User: The target is a STAS domain-containing protein from Sphingomonadales, possibly one domain of it, and the starting design is an 87-residue minibinder.

Target: MFYRPIPQTQLLTKRIVVIATLDVPASYQVGSLMRQCATVMRNQCREANLQVTEVDMKMDLTGTLAVGSLLTKNRRRIGMAVTVRVPTMAIALEVRDRCEARVKRAIATAGITGMAAPYIADGDNGMPALPTFKS

Starting design: MSVRERFIKVVEKIIEELERGEDIKKVVNKYYAELAFLYTDLGMEGEVTPEIKEYMRKFSDIAQAMPPDLSRESVLRLLRNLLEAVR

A model of the two together, with the target as the first chain:
């Protein structure tokens, strides 16, 4: 009787997302930090031996916008999503947490006050990888 | 309306839709990004306690892992605990 290991070809496609709200100086280049955060997330996924198929980033354009009417001067929002092929949700959740930690470290190393939160979205069902920012 | 009040209202909407029998995954997908941003806003205002962080993490893990035996009542209990921790 053949045993049946979990087939590697039945990988899940998931988007590992980290969003962050940042208080930045008026002239701060938020796009540079966002790209650095996406890079550390992609590297974390690769270190976990996950195939990365897509990296997405989004930032607010005006320095405002939160869910609801949260308007503060110099408060900015960024979102980074890395699409991966992953064997199980348990692995996806572990990598999600490591991505969150790496993003928090990058923000702190930049000397920026910020708060990050992670989540996972489906990568192939038409769900947007990043939330729509609104004021 | 304060960040705290907005966070509470979103959690209450999730509870309300789950109590009406809406599909758990559908409700979570509908609200989770908004809730996550409000959570970061609470943190920026210094209002995330260890208790709030713990319940938010538990909700996130259960809602995204969706184990086969996940009950509607256990999700509702977590959300009600999260509400009490925020209030």
């Amino acid at each position: 009787m053949f045993y049946r290991p979990i087939p590697q070809t039945q990988l899940l496609t998931k988007r590992i997302v980290v969003i962050a709200t940042l208080d930045v100086p008026a002239s701060y280049q938020v796009g540079s930090l966002m790209r650095q955060c996406a890079t550390v997330m992609r590297n974390q996924c690769r270190e976990a031996n996950l195939q990365v198929t897509e990296v997405d980033m989004k930032m607010d354009l005006t320095g405002t916008l939160a869910v609801g009417s949260l308007l503060t001067k110099n408060r900015r929002r960024i979102g980074m999503a890395v699409t991966v092929r992953v064997p199980t949700m348990a692995i996806a959740l572990e990598v999600r947490d490591r991505c969150e930690a790496r993003v928090k470290r990058a923000i702190a190393t930049a000397g920026i006050t910020g708060m990050a939160a992670p989540y996972i979205a489906d990568g192939d069902n038409g769900m947007p990888a990043l939330p729509t920012f609104k004021s | 309306m304060s960040v705290r009040e907005r966070f509470i209202k979103v959690v209450e909407k999730i509870i309300e839709e789950l109590e009406r029998g809406e599909d758990i995954k559908k409700v979570v997908n509908k609200y989770y990004a908004e809730l996550a941003f409000l959570y970061t806003d609470l943190g920026m205002e210094g209002e995330v306690t260890p208790e709030i962080k713990e319940y938010m993490r538990k909700f996130s893990d259960i809602a995204q892992a969706m184990p086969p035996d996940l009950s509607r009542e256990s999700v509702l209990r977590l959300l009600r605990n999260l509400l009490e921790a925020v209030r």

How does it sit?

Advisor: The binder's second helix lies across target strands carrying Ile19, Thr21, Arg77 and Met115 to Tyr119. Its third helix meets a charged target helix at Arg96, Asp97 and Glu100. All structures and binding effects here are computed rather than measured.

User: Each round changes the best design so far. Binder Thr40 hydrogen-bonds to target Thr21 and rests against Met115, Ala116 and Ala117. Is Thr40Phe expected to enhance or reduce affinity?

Advisor: Expected to reduce it. The ring reaches target Ile19, but the hydrogen bond disappears and the binder shifts, suggesting too little room.

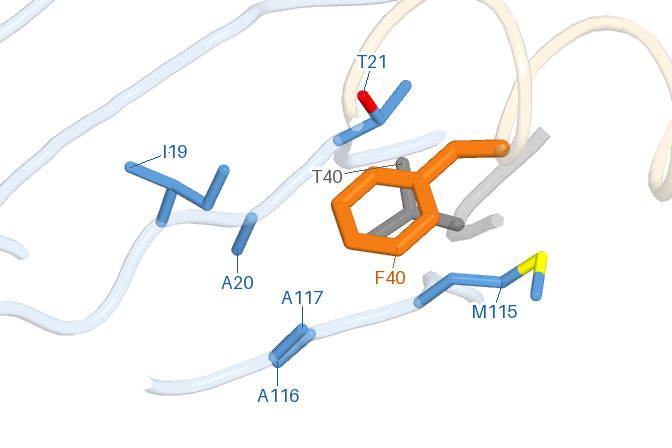
Thr40Phe near target Ile19, Thr21 and Met115, with the old side chain gray, the new one orange and target residues blue. Each close-up shows one of several predicted models, with close polar atoms joined by dashes; the text follows the consensus of the predictions, so the two can differ.

User: Binder Arg57 forms salt bridges with target Asp97 and Glu100, near positive Arg96 and Lys104. Is Arg57Met predicted to bind more strongly, more weakly or the same?

Advisor: More weakly, by prediction. Methionine finds no lasting contact. The salt bridges probably outweigh the nearby repulsion.

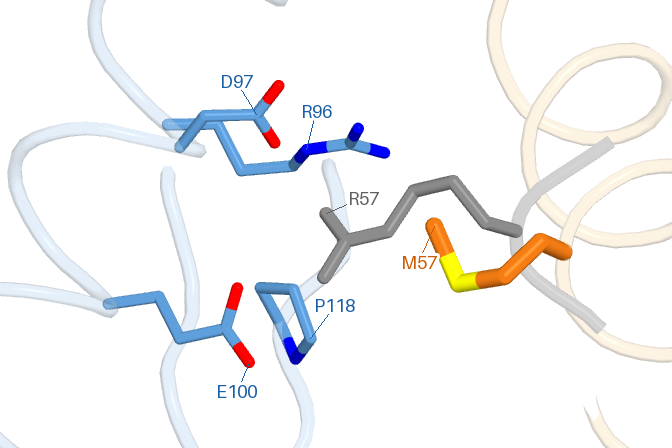
Arg57Met near target Arg96, Asp97 and Glu100.

User: Does Thr40Glu, replacing the hydroxyl that bonds to target Thr21, make the modelled binder stick better?

Advisor: No, predicted binding is far worse, and no reliable complex emerges. Burying a longer, charged side chain against a largely nonpolar patch is probably costly.

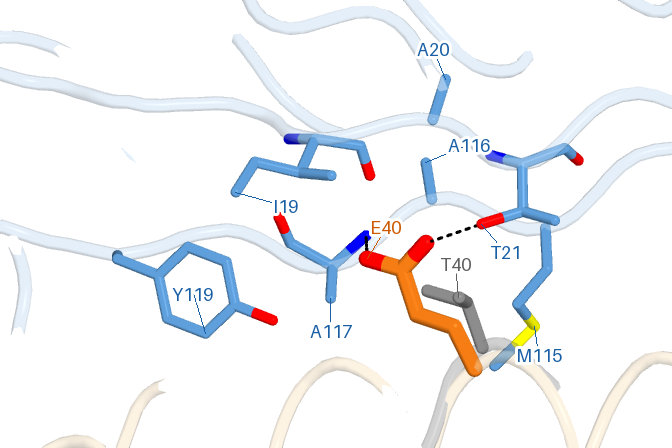
Thr40Glu near target Thr21, Met115 and Ala117.

User: Binder Met44 nestles among target Thr21 to Asp23, Arg75 and Thr113 to Met115. Will the target be bound less tightly after Met44Asn?

Advisor: Yes, less tightly in the prediction. Asparagine hydrogen-bonds to the backbone of target Thr21 and Met115 but gives up most of the packing, which likely matters more.

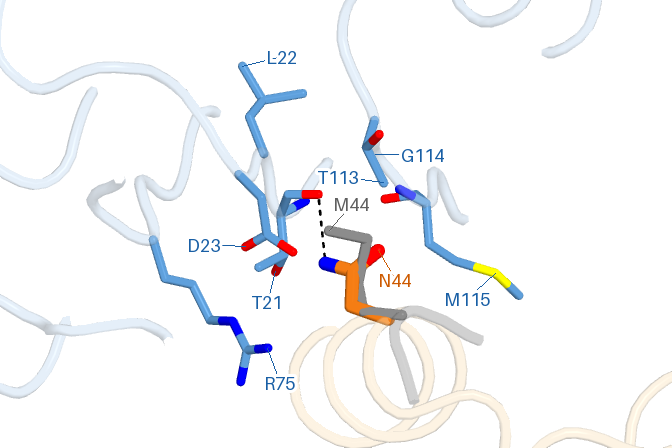
Met44Asn near target Thr21, Asp23 and Met115.

User: True or false: Met44Gln, in that same pocket, changes predicted binding very little.

Advisor: False; it is predicted to deteriorate. Glutamine keeps more packing than asparagine and hydrogen-bonds to target Asp23 and the backbone of Thr21, Thr113 and Met115. Those bonds may not repay the cost of stripping water from an amide.

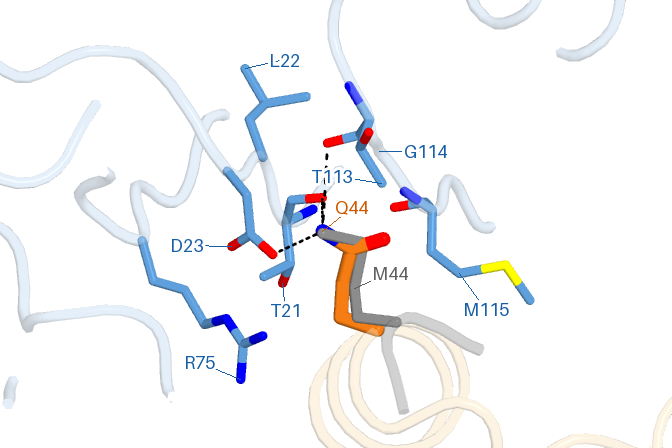
Met44Gln near target Asp23, Thr113 and Met115.

User: Would Met44Asp, also in that pocket, be a predicted gain or loss?

Advisor: A large predicted loss, with no dependable binding arrangement. Aspartate is short and would put negative charge near target Asp23, both plausible penalties.

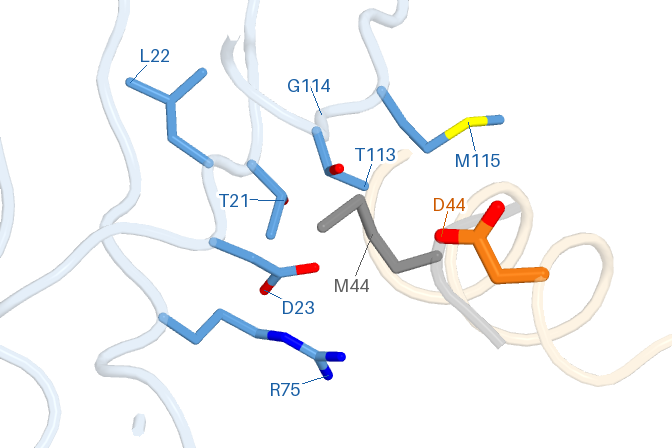
Met44Asp near target Thr21, Asp23 and Arg75.

User: Binder Phe37 touches target Ile19, Arg77, Pro131 and Phe133. Is Phe37His expected to enhance or reduce affinity?

Advisor: Expected to enhance it, so it is kept. Histidine stays against target Phe133 and hydrogen-bonds to Arg77, while binder Asp41 gains a bond to target Thr21. A polar ring may better suit this partly charged surface.

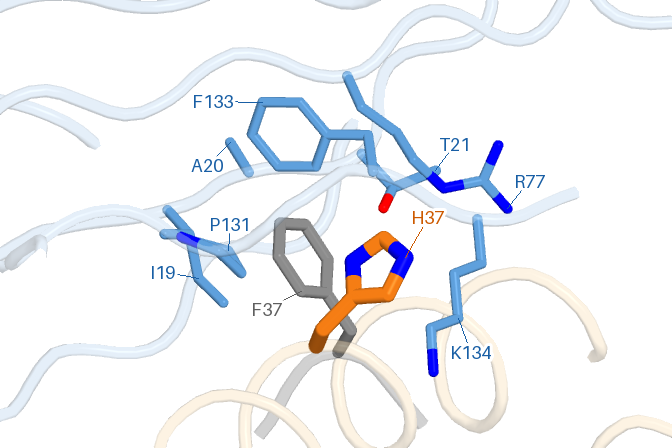
Phe37His near target Arg77, Pro131 and Phe133.

User: Besides that bond, binder Asp41 has a salt bridge to target Arg77. Where does Asp41Glu fall: stronger, weaker or unchanged?

Advisor: Predicted stronger, and it joins the best design so far. Glutamate keeps the bridge and leans on target Thr21 instead of bonding to it. Its extra carbon may let it reach the arginine more comfortably.

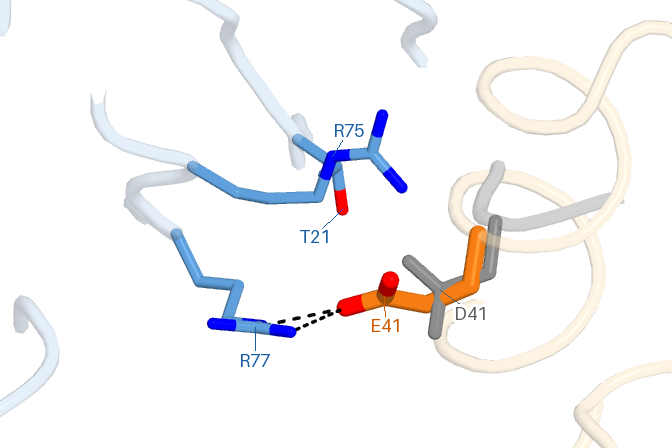
Asp41Glu near target Thr21 and Arg77.

User: Binder Tyr32 touches target Tyr119, Thr40 bonds to target Thr21, and binder Gln64 bonds to target Arg96 and the Ile120 backbone. Does Tyr32Trp/Thr40Ile/Gln64Val improve predicted binding?

Advisor: No, the prediction is far worse. Tryptophan still meets target Tyr119, and isoleucine and valine make nonpolar contacts, but the hydrogen bonds vanish. That may explain it, though no single change can be blamed.

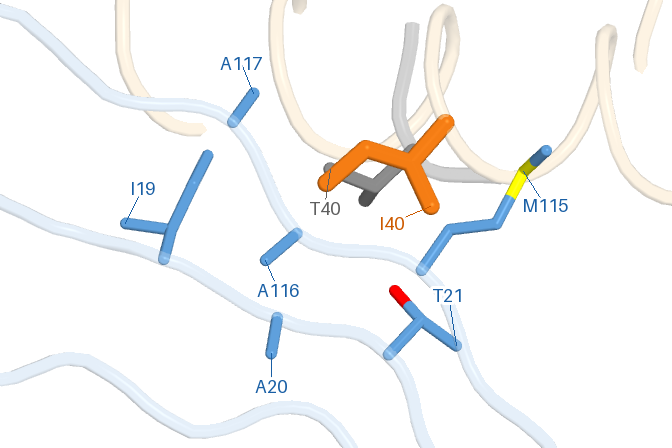
Thr40Ile near target Ile19, Thr21 and Met115.

User: Binder Met44 still spans target Thr21 to Asp23 and Thr113 to Met115. Will Met44Leu loosen the modelled grip?

Advisor: Yes, a looser grip is predicted. Leucine picks up target Arg75 but loses Leu22 and Asp23. Being nonpolar seems insufficient without methionine's unbranched reach.

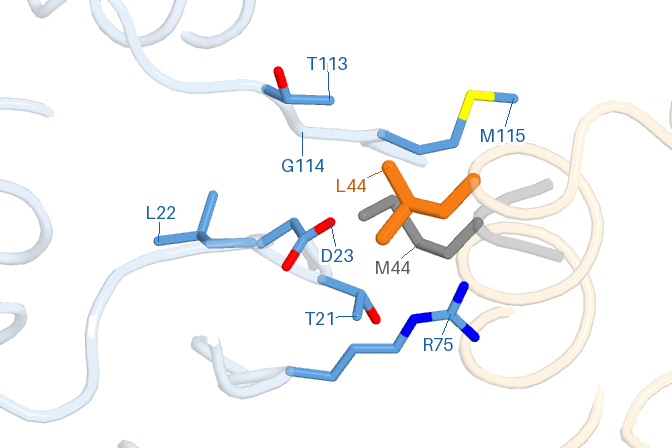
Met44Leu near target Leu22, Asp23 and Arg75.

User: Binder Thr40 still bonds to target Thr21. True or false: with binder His37 and Glu41 in place, Thr40Phe changes predicted binding very little.

Advisor: False; predicted binding deteriorates sharply, and the binder finds no convincing placement. Again, the ring is probably too bulky.

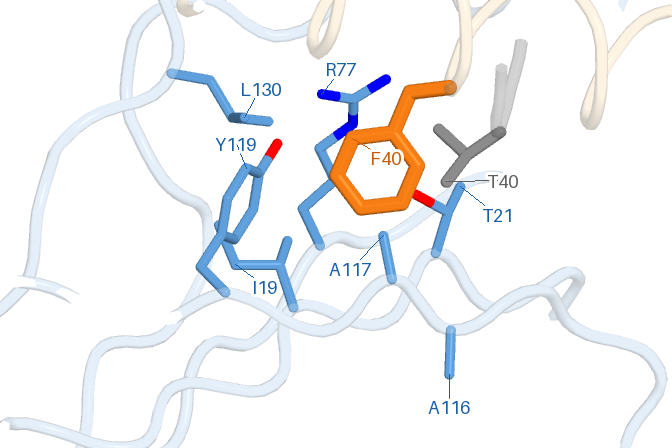
Thr40Phe near target Ile19, Thr21 and Ala117.

User: Binder His37 now touches only target Phe133. Would His37Arg be a gain or a loss?

Advisor: Neither, by prediction, so histidine stays. Arginine also lies against target Phe133 but brings positive charge near Arg77. Contacts gained elsewhere, including binder Ala33 with target Pro131, may compensate.

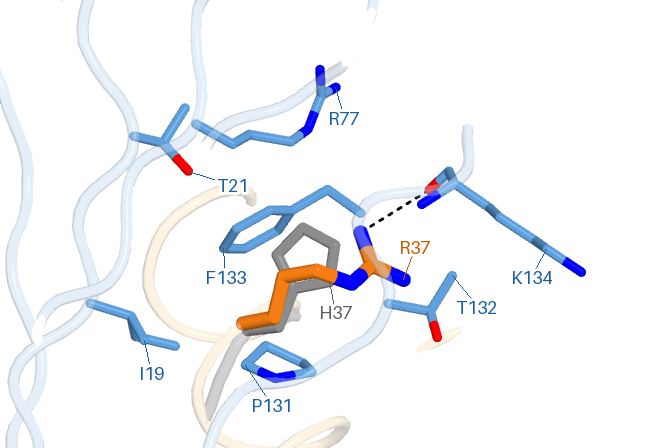
His37Arg near target Arg77 and Phe133.

User: Binder Val3 and Arg6, in the first helix, have no lasting target contact, while Ser60 hydrogen-bonds to target Arg96. Is Val3Thr/Arg6Glu/Ser60Thr expected to enhance or reduce affinity?

Advisor: Expected to enhance it, and all three carry forward. Binder Thr3 hydrogen-bonds to target Lys134, Glu6 forms a salt bridge with it, and His37 bonds to its backbone. Binder Thr60 only grazes target Arg96 and Pro118. Engaging the lysine plausibly helps, but the changes cannot be credited separately.

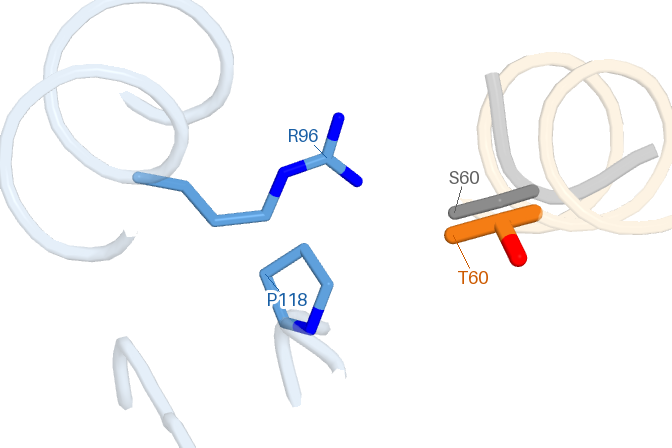
Ser60Thr near target Arg96 and Pro118.

User: Binder Thr40 touches target Ile19 and Met115 to Ala117, still bonding to Thr21. Is Thr40Leu stronger, weaker or unchanged?

Advisor: Much weaker, in the prediction. Leucine adds target Ala20 but cannot bond to Thr21, and the first helix releases target Lys134. The site appears to prefer a compact side chain with a hydroxyl.

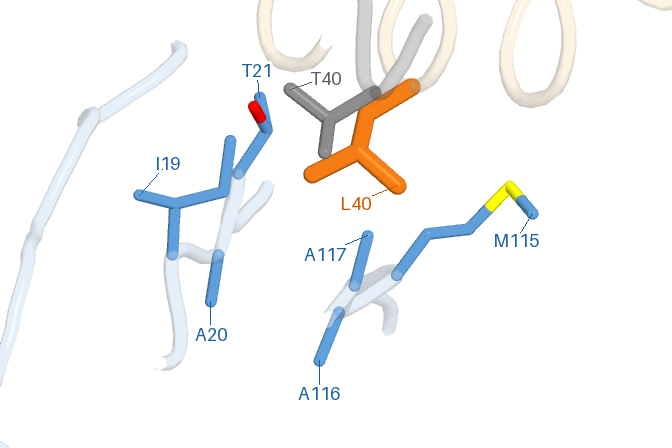
Thr40Leu near target Ile19, Ala20 and Thr21.

User: Binder Asn29 bonds to target Asp122, binder Ala36 touches target Tyr119, and His37 contacts target Pro131, Phe133 and Lys134. Does Asn29His/Ala36Asn/His37Ile help the binder stick?

Advisor: No, predicted binding is much worse. Binder His29 bonds to target Asn125 instead, Asn36 adds target Ala117, and Ile37 trades target Lys134 for Ile19. The first helix also loses that lysine, which may contribute, but individual effects are unresolved.

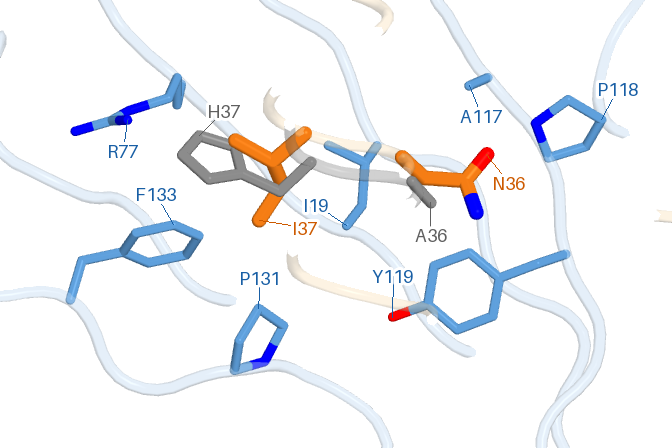
His37Ile and Ala36Asn near target Ile19, Tyr119 and Phe133.

User: Binder Gln64 rests on target Tyr119 and Ile120, bonding to Arg96 and the Ile120 backbone. Will the target be held less tightly after Gln64Phe?

Advisor: Yes, far less tightly by prediction. The ring covers target Tyr119, Ile120 and Ala121, but those hydrogen bonds go, as do the first helix's links to target Lys134. Extra packing apparently cannot replace the amide.

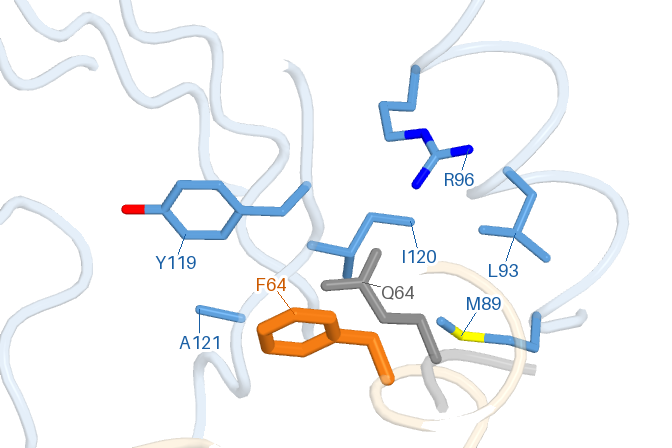
Gln64Phe near target Arg96, Tyr119 and Ile120.

User: Binder Glu6 pairs with target Lys134, Glu34 skims target Pro131, and Glu41 pairs with target Arg77. True or false: Glu6Ile/Glu34Arg/Glu41Asn changes predicted binding very little.

Advisor: False; predicted binding falls steeply. Binder Ile6 and Arg34 hold no lasting contact, and Asn41 only bonds to target Thr21. Removing acids facing a positive patch is the likely collective cause.

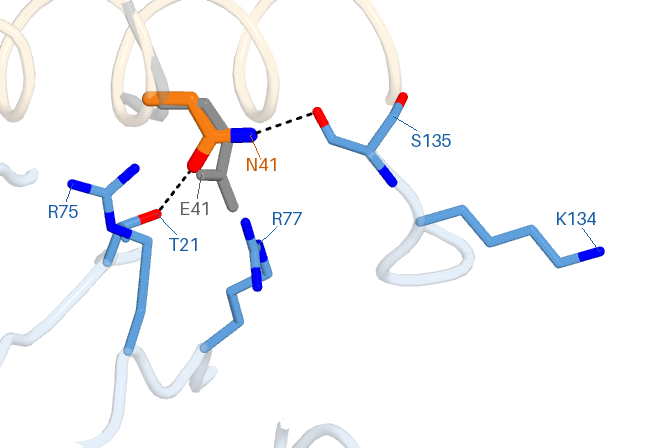
Glu41Asn near target Thr21, Arg77 and Lys134.

User: Would Met44Ser, in the pocket between target Thr21 and Met115, be a gain or a loss?

Advisor: A large predicted loss. Serine touches target Thr21 and hydrogen-bonds to Arg75, but probably leaves most of the pocket empty.

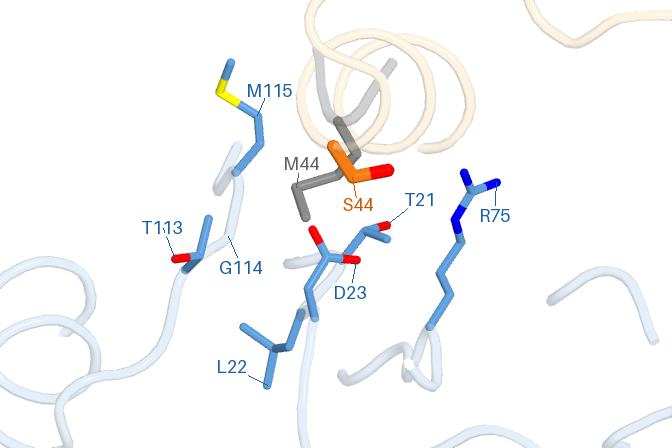
Met44Ser near target Thr21, Arg75 and Met115.

User: Binder Glu41 touches target Thr21 and Lys134 while pairing with Arg77. Is Glu41Arg expected to enhance or reduce affinity?

Advisor: Expected to reduce it greatly. Arginine merely brushes target Thr21, the salt bridge is gone, and the first helix loses target Lys134. The positive patch likely repels it.

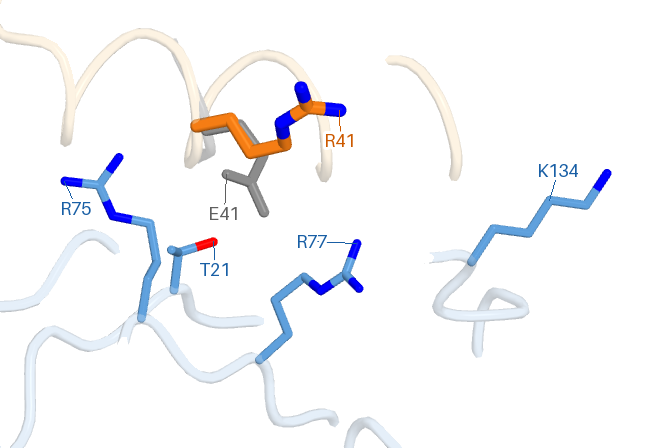
Glu41Arg near target Arg75, Arg77 and Lys134.

User: Which design is best overall?

Advisor: The one carrying Val3Thr/Arg6Glu/Phe37His/Asp41Glu/Ser60Thr. It is predicted to bind far better than the start, with a confidently modelled interface.

Final design: MSTREEFIKVVEKIIEELERGEDIKKVVNKYYAELAHLYTELGMEGEVTPEIKEYMRKFTDIAQAMPPDLSRESVLRLLRNLLEAVR

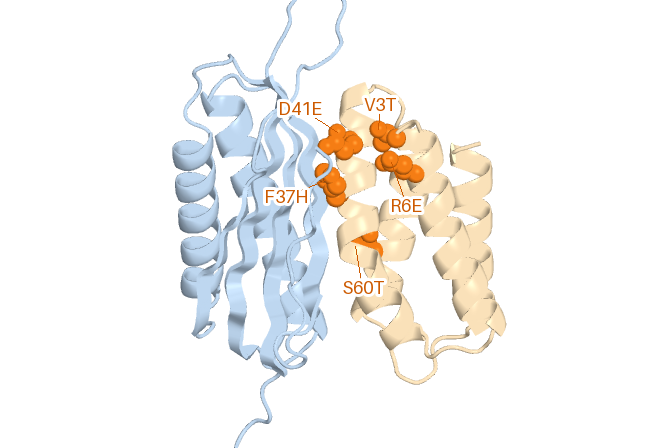
The final complex, with the target pale blue, the binder pale orange and side chains that differ from the start as orange spheres.

User: What does this target want from a binder?

Advisor: The predictions favor small, hydroxyl-bearing Thr40 beside target Thr21, and long, flexible, nonpolar Met44 in the neighboring pocket. They favor binder Glu41 facing target Arg77, and a polar residue able to pack on target Phe133 at binder position 37, where histidine and arginine fare alike. Binder Thr3 and Glu6 engage target Lys134, though their support comes only as a group with Thr60. On the third helix, the predictions favor positive Arg57 by target Asp97 and Glu100, and the Gln64 amide bonding to target Arg96 and the Ile120 backbone.

On the binder, they disfavor bulk or negative charge at 40, shorter, branched or polar residues at 44, positive charge at 41, and nonpolar replacements at 57 or 64.